The target is a DNA topoisomerase (ATP-hydrolyzing) from Microbacterium, or possibly one domain of it. Enzymes of this class use ATP to pass one stretch of DNA through a break in another.

Target sequence: MTEKQNLQGRRWLLGITLMAAEQASRVLEVCASVEGDDAALNRALCEEFDINPIDAEVVLSLQVRRFTPASIARMRSELAEMERRIELVEEH

The binder is a 94-residue minibinder built mostly of helices, and every change below was made to it, never to the target.

Starting design: SKIVARLKKAVALLKKAKGTDMNKNLALAYNILVDIEEELEEEEEDEEEVEELLDELEEEADEAEEVVENEPEEEREELAQLINVIKDQIERLR

Predicted starting complex, target first:
Amino acid sequence: MTEKQNLQGRRWLLGITLMAAEQASRVLEVCASVEGDDAALNRALCEEFDINPIDAEVVLSLQVRRFTPASIARMRSELAEMERRIELVEEH
Amino acid sequence: SKIVARLKKAVALLKKAKGTDMNKNLALAYNILVDIEEELEEEEEDEEEVEELLDELEEEADEAEEVVENEPEEEREELAQLINVIKDQIERLR
């Protein structure tokens, strides 16, 4: 794995986590609307947020403390740093 | 300590991932490792025990990577990516 590929993977998952945290009420509304099993819940999240099943499991595994403004601010800052790092590596 | 207990939980999840529900177990392990990063900066006690657990986590992640090809083909690339992010997160905790 190259440094670029590692940064892109981390950036993607942090992005999914930030999206979920910033839209916590939408996440909870999806969870509350599902009458089926865990597979139905996973599918509902995939459809609502246009994400894959592995991403949905990352969202479903979040502790609610990630939804605080302080945590969101840290995630935004880390995401911006990762994007700058990726751009520098792409400069080659 | 609570950090050690959570690291042990992550080890157990990576072990389970090789046998069942790989996506769920990897996702939970990943989030546990992300959650403790701030706590490790504040309460780094028993460095030797933490280091041993981090070594064990890396070994378990390597073993999980070896069996990714047993998962459905359409999921393999994403599972391998998650495992690599987990390995990167383990290194951040060192």

The site on the target is largely helical, with short loop stretches around Met1 and Asn52 and at Leu62 and Gln63. It is a mixed surface. Trp12, Leu13, Ile54 and Val58 offer nonpolar area; Arg10, Arg65, Arg66 and Arg74 bring positive charge; Asp38, Asp55, Glu57 and Glu78 bring negative charge. The binder meets it with its second and fourth helices. In helix 2, Asn31 hydrogen-bonded to Val58 and Arg66, while Asp35, Glu38 and Glu39 paired with arginines. In helix 4, Leu79 and Leu82 lay against Ile54, and Val85 covered Gly9, Arg10 and Leu13.

Structures and outcomes alike were computed, not measured: they are what a structure prediction model expects, and real binding may differ.

The first design carried Leu28Phe, in helix 2. Leu28 rested against the target's Ser61. Predicted affinity for the target was similar to that of the incumbent, which here was the starting design, so the incumbent stayed. Phe28 kept the same single contact with Ser61. The larger aromatic ring probably found little extra nonpolar surface beside a small polar serine.

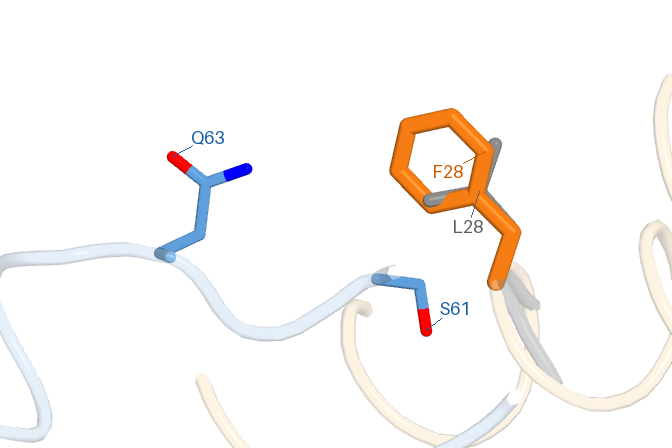
Close-up of Leu28Phe with the old side chain in gray, the new one in orange, and the target's Ser61 and Gln63 in blue. In every panel, a dashed line is a polar contact in that particular model; a bond that most other predictions lack is treated as absent in the text.

The next design paired two helix 2 substitutions, Asn31Arg and Glu38Ile. The side chain of Asn31 hydrogen-bonded to the backbone of the target's Val58 and to Arg66, and its own backbone also bonded to Arg66. Glu38 formed a salt bridge with Arg74. By the model's reckoning, the double variant was a far weaker binder than the incumbent, which was retained. The model could not settle on a placement for this variant, so no new contacts can be read. An arginine facing the target's Arg66 may have added repulsion, but the pair leaves the two effects unseparated.

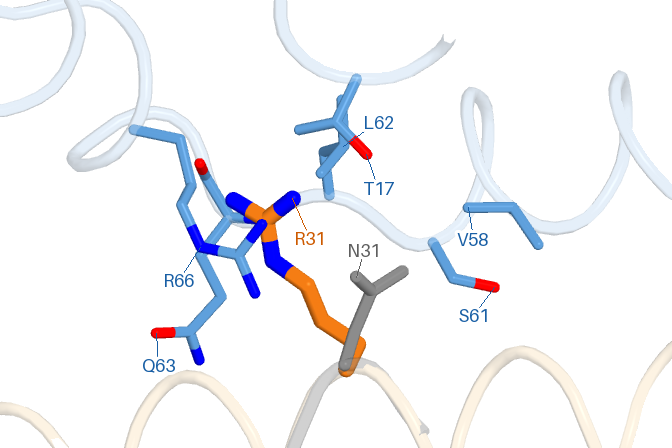
Close-up of Asn31Arg, laid onto the earlier design's pose, with the target's Thr17, Val58, Ser61, Leu62, Gln63 and Arg66.

Asn23Phe in helix 2 was then combined with Gln81Met in helix 4. Asn23 touched the target's Glu57, and Gln81 touched Gly9. The computed outcome for binding was a decline, and the incumbent was kept. Both new side chains actually reached further: Phe23 lay against Ile54 and Glu57, Met81 against Gly9 and Leu13. Against that, the binder's Glu75 lost its contact with Ile54, and Glu78 its packing on Asn52. The contacts do not clearly explain the result, nor say which substitution weighed more.

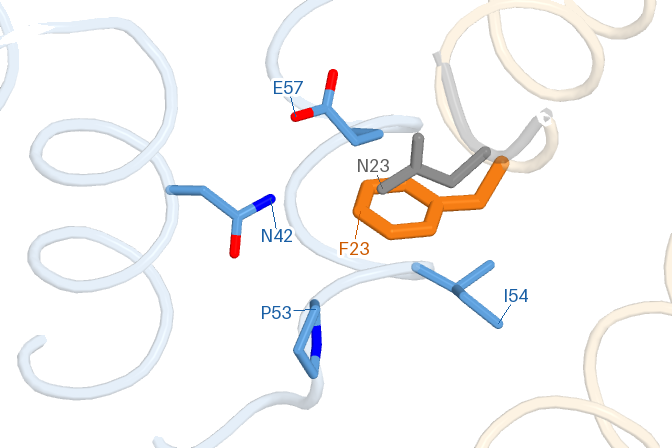
Close-up of Asn23Phe with the target's Asn42, Pro53, Ile54 and Glu57.

Ala27Thr came next, at a helix 2 position where the small alanine sat against the target's Glu57 and Val58. This was probably a much worse binder, and the incumbent stood. Thr27 touched the same two residues, and a few contacts appeared elsewhere, including Gln81 with Trp12. However, Tyr30 lost Val58 and Asn31 lost its side-chain hydrogen bond to Arg66. A likely reading is that the bulkier threonine crowded a close-fitting spot and disturbed its neighbors.

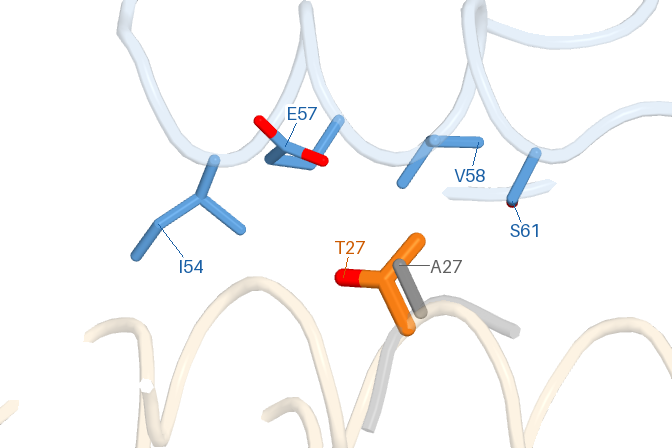
Close-up of Ala27Thr with the target's Ile54, Glu57, Val58 and Ser61.

Another design changed two acids in helix 2, Asp35Ala and Glu38Met. Asp35 formed a salt bridge with the target's Arg66, and Glu38 did the same with Arg74. Predicted affinity was far lower than the incumbent's, and the incumbent remained in place. Ala35 was left with only a marginal contact to Gln63, while Met38 leaned on Arg66. Losing two negative charges that faced arginines is the probable cause, though the design cannot divide the loss between them.

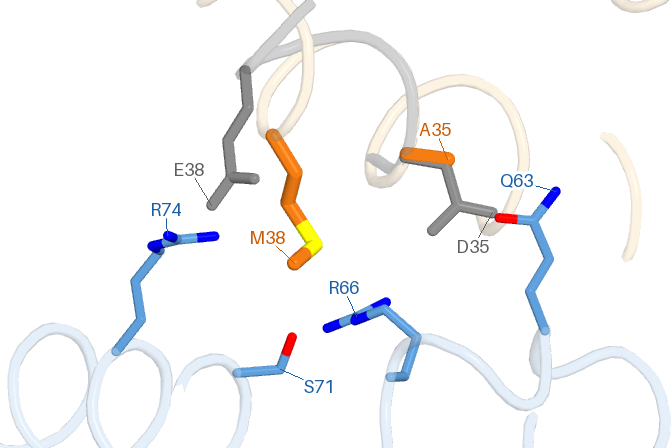
Close-up of Glu38Met and Asp35Ala with the target's Gln63, Arg66, Ser71 and Arg74.

Asn31Gln then tested the asparagine position by itself. The side chain of Asn31 bonded to the backbone of Val58 and to Arg66, with a further bond from its own backbone to Arg66. By the model's reckoning, the Asn31Gln variant was a weaker binder than the incumbent, which was carried forward unchanged. Gln31 preserved both side-chain hydrogen bonds and also touched Ser61 and Leu62, but the backbone bond to Arg66 was gone, as was Tyr30's contact with Val58. The chemistry is the same amide on a longer chain, so the extra length probably fitted less well.

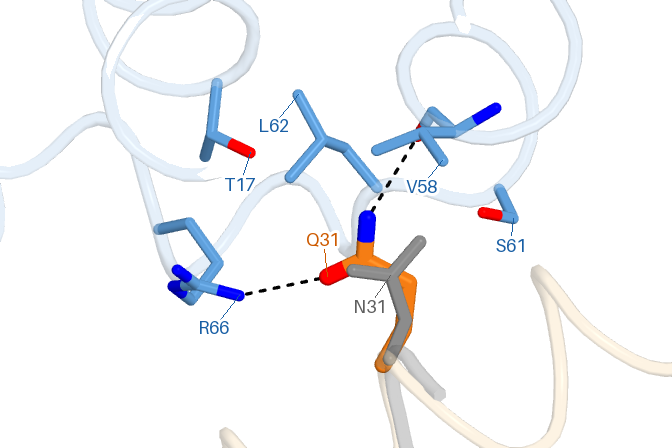
Close-up of Asn31Gln with the target's Thr17, Val58, Ser61, Leu62 and Arg66.

The same residue was replaced again with Asn31Tyr, putting a large aromatic side chain where the asparagine had bonded to Val58 and Arg66. For binding, the model's outcome was a steep decline, and the incumbent held. Tyr31 hydrogen-bonded to the target's Thr17 and packed on Val58, Ser61 and Leu62, yet none of Asn31's bonds to Val58 or Arg66 survived. Elsewhere, Arg92 lost its salt bridge with the target's Glu78. The tyrosine was probably too big to keep the compact polar arrangement.

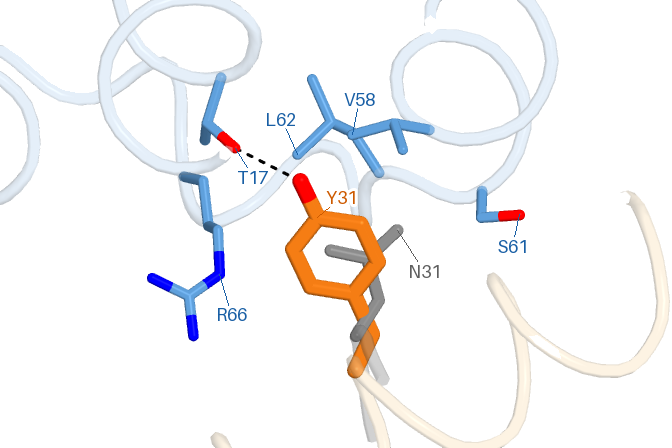
Close-up of Asn31Tyr with the target's Thr17, Val58, Ser61, Leu62 and Arg66.

In helix 4, Leu79Val trimmed a side chain that packed on the target's Ile54. It was probably a neutral change, and the incumbent was not replaced. Val79 still packed on Ile54. Asn23 picked up a contact with that isoleucine while Glu75 lost one. Valine is smaller but still nonpolar, which is probably enough for this contact.

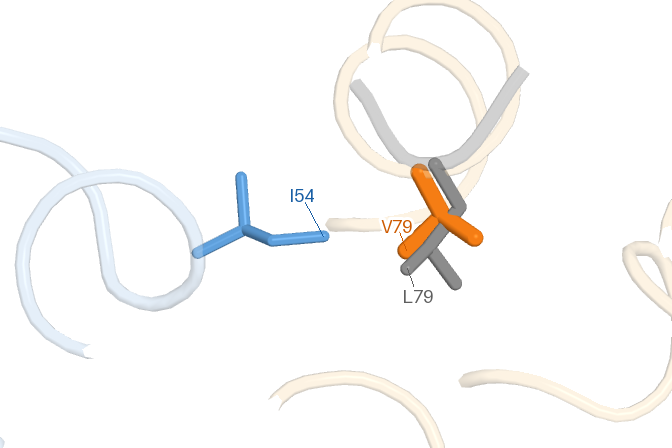
Close-up of Leu79Val with the target's Ile54.

Asn23Lys returned to the start of helix 2, where Asn23 touched only the target's Glu57. Predicted affinity for the target was higher than the incumbent's, so this design became the new incumbent. Lys23 spread over Pro53, Ile54 and Glu57, though neighboring Lys24 gave up its packing on Glu57. The likely advantage is a long side chain whose carbon portion can cover Pro53 and Ile54 while its positive charge suits the nearby glutamate.

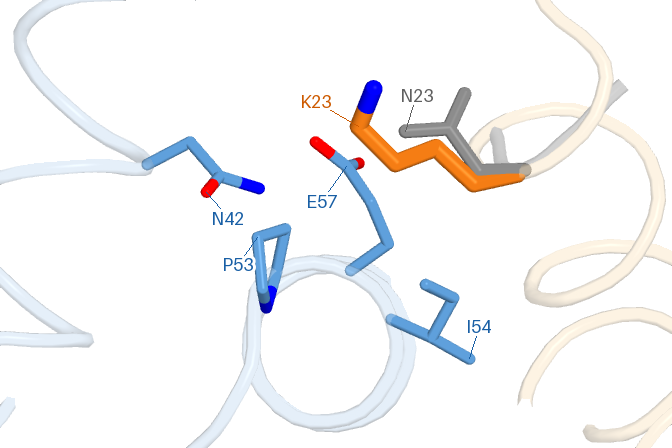
Close-up of Asn23Lys with the target's Asn42, Pro53, Ile54 and Glu57.

On this new background, Lys16Ala altered helix 1 at a residue with no steady contact to the target. By the model's reckoning, the Lys16Ala variant was about as good a binder as the incumbent, and the incumbent was kept. Ala16 made no steady target contact either. Asp88 lost some packing on Arg10, with no visible consequence. A position this detached from the interface would be expected to matter little.

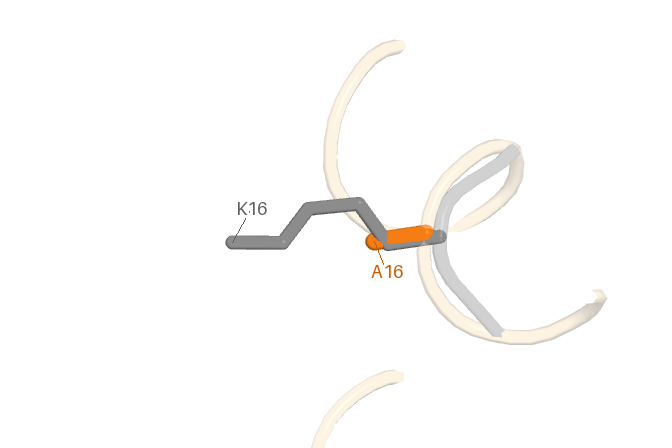
Close-up of Lys16Ala, where no target residue is close enough to be drawn.

Two helix 4 substitutions followed together, Glu78Gln and Gln81Met. The binder's Glu78 packed on the target's Asn52 and Ile54, and in the starting design it had also sat near Asp55, a like charge. Gln81 touched Gly9. The computed outcome for binding was an improvement, and the pair was carried forward on top of Lys23. Gln78 packed on Trp12 and Ile54 and hydrogen-bonded to Asn52 and Asp55; Met81 packed on Gly9 and Trp12. Leu82 shifted from Ile54 to Trp12. Removing a negative charge beside Asp55 and adding nonpolar surface near Trp12 both plausibly helped, but the two were not tested apart.

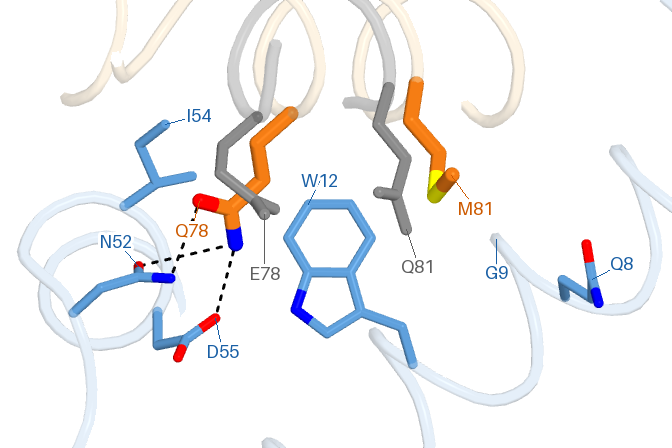
Close-up of Glu78Gln and Gln81Met with the target's Gln8, Gly9, Trp12, Asn52, Ile54 and Asp55.

Leu82Met was applied to that incumbent. Leu82, also in helix 4, packed on the target's Trp12 and Leu13. This was probably a neutral change, so the incumbent stayed. Met82 packed on the same two residues. Both side chains are nonpolar and of similar size, which fits the absence of a clear difference.

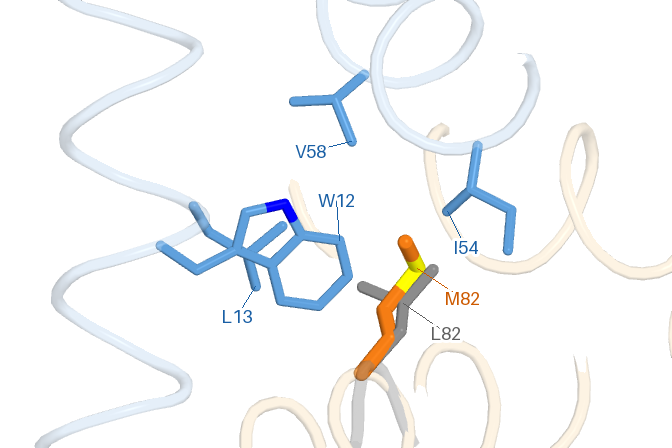
Close-up of Leu82Met with the target's Trp12, Leu13, Ile54 and Val58.

A further design joined Leu13Ala in the binder's helix 1 with Glu75Thr in helix 4. The binder's Leu13 had no steady target contact; Glu75 packed on the target's Ile54. Predicted affinity was lower than the incumbent's, which was retained. Thr75 still packed on Ile54, and Tyr30 gained contacts with Trp12 and Leu13 of the target. Meanwhile Leu28 lost Ser61, and Ala27 lost a backbone hydrogen bond to it. The contacts alone do not account for the decline, nor assign it to either substitution.

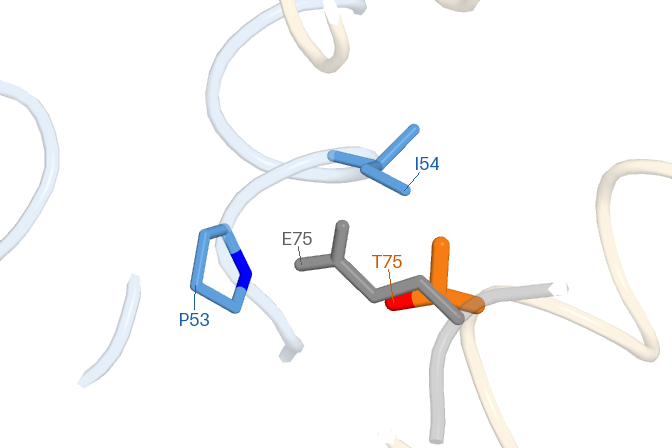
Close-up of Glu75Thr with the target's Pro53 and Ile54.

Met81Tyr and Arg92Ser came next, both in helix 4. Met81 packed on the target's Gly9 and Trp12. Arg92 formed a salt bridge with the target's Glu78 while lying close to Arg10, a like charge. By the model's reckoning, the double variant was a far weaker binder than the incumbent, which remained. Tyr81 hydrogen-bonded to the backbone of Gly9 and packed on it, but no longer touched Trp12. Ser92 only grazed Arg10. The lost packing on Trp12 and the lost salt bridge are both candidates, and they cannot be told apart here.

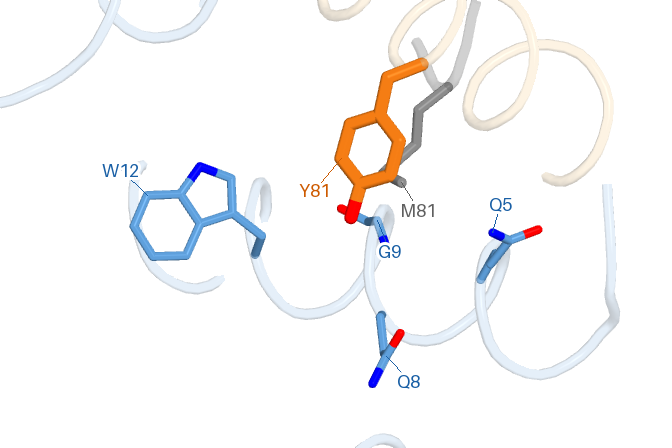
Close-up of Met81Tyr with the target's Gln5, Gln8, Gly9 and Trp12.

Asn31Leu was paired with Met81Ser. In this incumbent, Asn31 hydrogen-bonded to Ser61 as well as to Val58 and Arg66, and Met81 packed on Gly9 and Trp12. The outcome for binding was predicted to be a severe decline, and the incumbent stood. No placement of the variant was reliable enough to describe new contacts. Leucine cannot form the side-chain hydrogen bonds of Asn31, and serine offers far less nonpolar surface than methionine; either loss may have contributed.

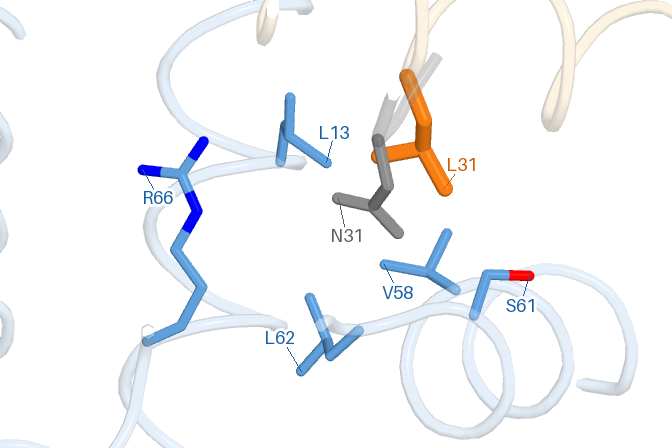
Close-up of Asn31Leu with the target's Leu13, Val58, Ser61, Leu62 and Arg66.

Glu75Thr was then made alone, replacing the glutamate that packed on the target's Ile54. It was probably a neutral change, and the incumbent was kept. Thr75 made only a faint contact with Ile54, so that packing seems to contribute little. By comparison, the earlier decline of the pair with Leu13Ala probably owed more to the loss of the binder's Leu13.

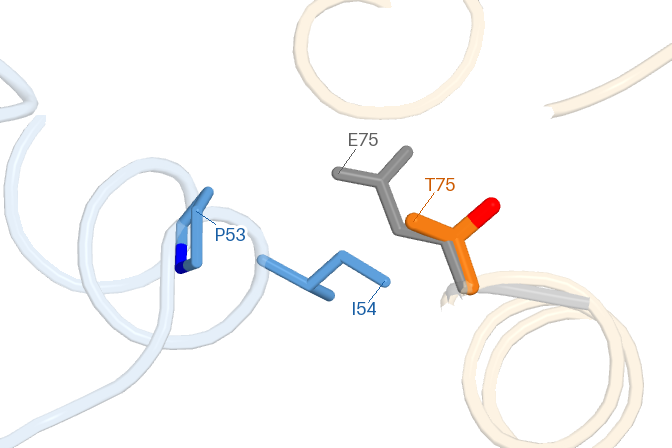
Close-up of Glu75Thr, made as a single substitution, with the target's Pro53 and Ile54.

Met22Leu and Glu38Val were introduced together in helix 2. Met22 had no steady target contact, while Glu38 formed a salt bridge with the target's Arg74. Predicted affinity was similar to the incumbent's, and the incumbent was unchanged. Leu22 stayed clear of the target, and Val38 scarcely met Arg74. Glu39 also lost its salt bridge with Arg65. The salt bridge to Arg74 may therefore be worth little, unless Met22Leu offset its loss.

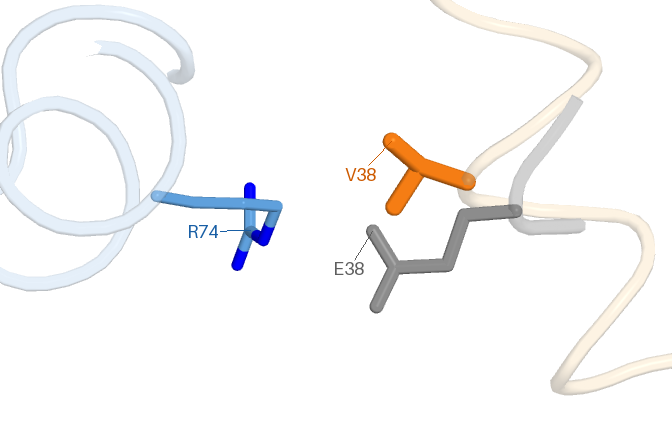
Close-up of Glu38Val with the target's Arg74.

Lys8Glu in helix 1 was combined with Glu75Thr in helix 4. Lys8 had no steady target contact, and Glu75 packed on the target's Ile54. By the model's reckoning, this variant was about as good a binder as the incumbent, which again was kept. Glu8 made no steady contact, and Thr75 only brushed Ile54. Reversing a charge away from the interface seems to have had little effect, in line with the neutral result for Glu75Thr alone.

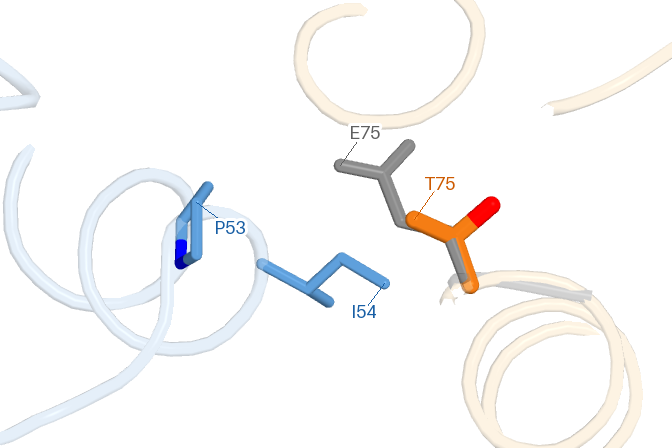
Close-up of Glu75Thr, made together with Lys8Glu, with the target's Pro53 and Ile54.

The best design overall was therefore the incumbent carrying Asn23Lys, Glu78Gln and Gln81Met, predicted to bind far better than the starting design.

Final design: SKIVARLKKAVALLKKAKGTDMKKNLALAYNILVDIEEELEEEEEDEEEVEELLDELEEEADEAEEVVENEPEEEREQLAMLINVIKDQIERLR

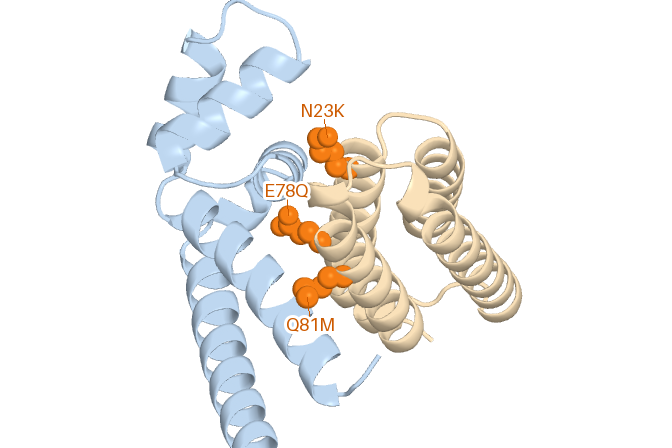
The whole final complex, with the target in pale blue, the binder in pale orange, and the side chains that differ from the start as orange spheres.

Taken together, the predictions favor a binder that matches this site's mixed character. In the middle of helix 2, position 31 wants asparagine: glutamine, the closest substitute, was predicted to be worse, tyrosine far worse, and arginine and leucine each appeared in designs that fell sharply. Position 27 wants a small side chain, since even threonine was costly. Position 23 favors lysine, which can cover Pro53 and Ile54 near the acidic Glu57; phenylalanine did not show that benefit, though it was tried only alongside another change.

Negative charge at position 35 suits Arg66, and its removal coincided with a large predicted loss. Glu38 looks less critical, because valine there was tolerated in one pair, although isoleucine and methionine both appeared in much weaker ones.

On helix 4, glutamine at 78 and methionine at 81 are favored as a pair, near Asn52, Asp55 and Trp12. Methionine at 81 did not help when it came with Phe23, so its own value remains open. Positions 79 and 82 need nonpolar side chains but seem relaxed about which: valine served at 79 and methionine at 82. Position 75 tolerates threonine.

The main things to avoid are bulk at position 27, any replacement of Asn31 tried here, and stripping away acids that face the target's arginines without checking each one. Residues away from the interface are often free to change, but not always: the binder's Leu13 touches no target residue steadily, yet shortening it probably weakened the design.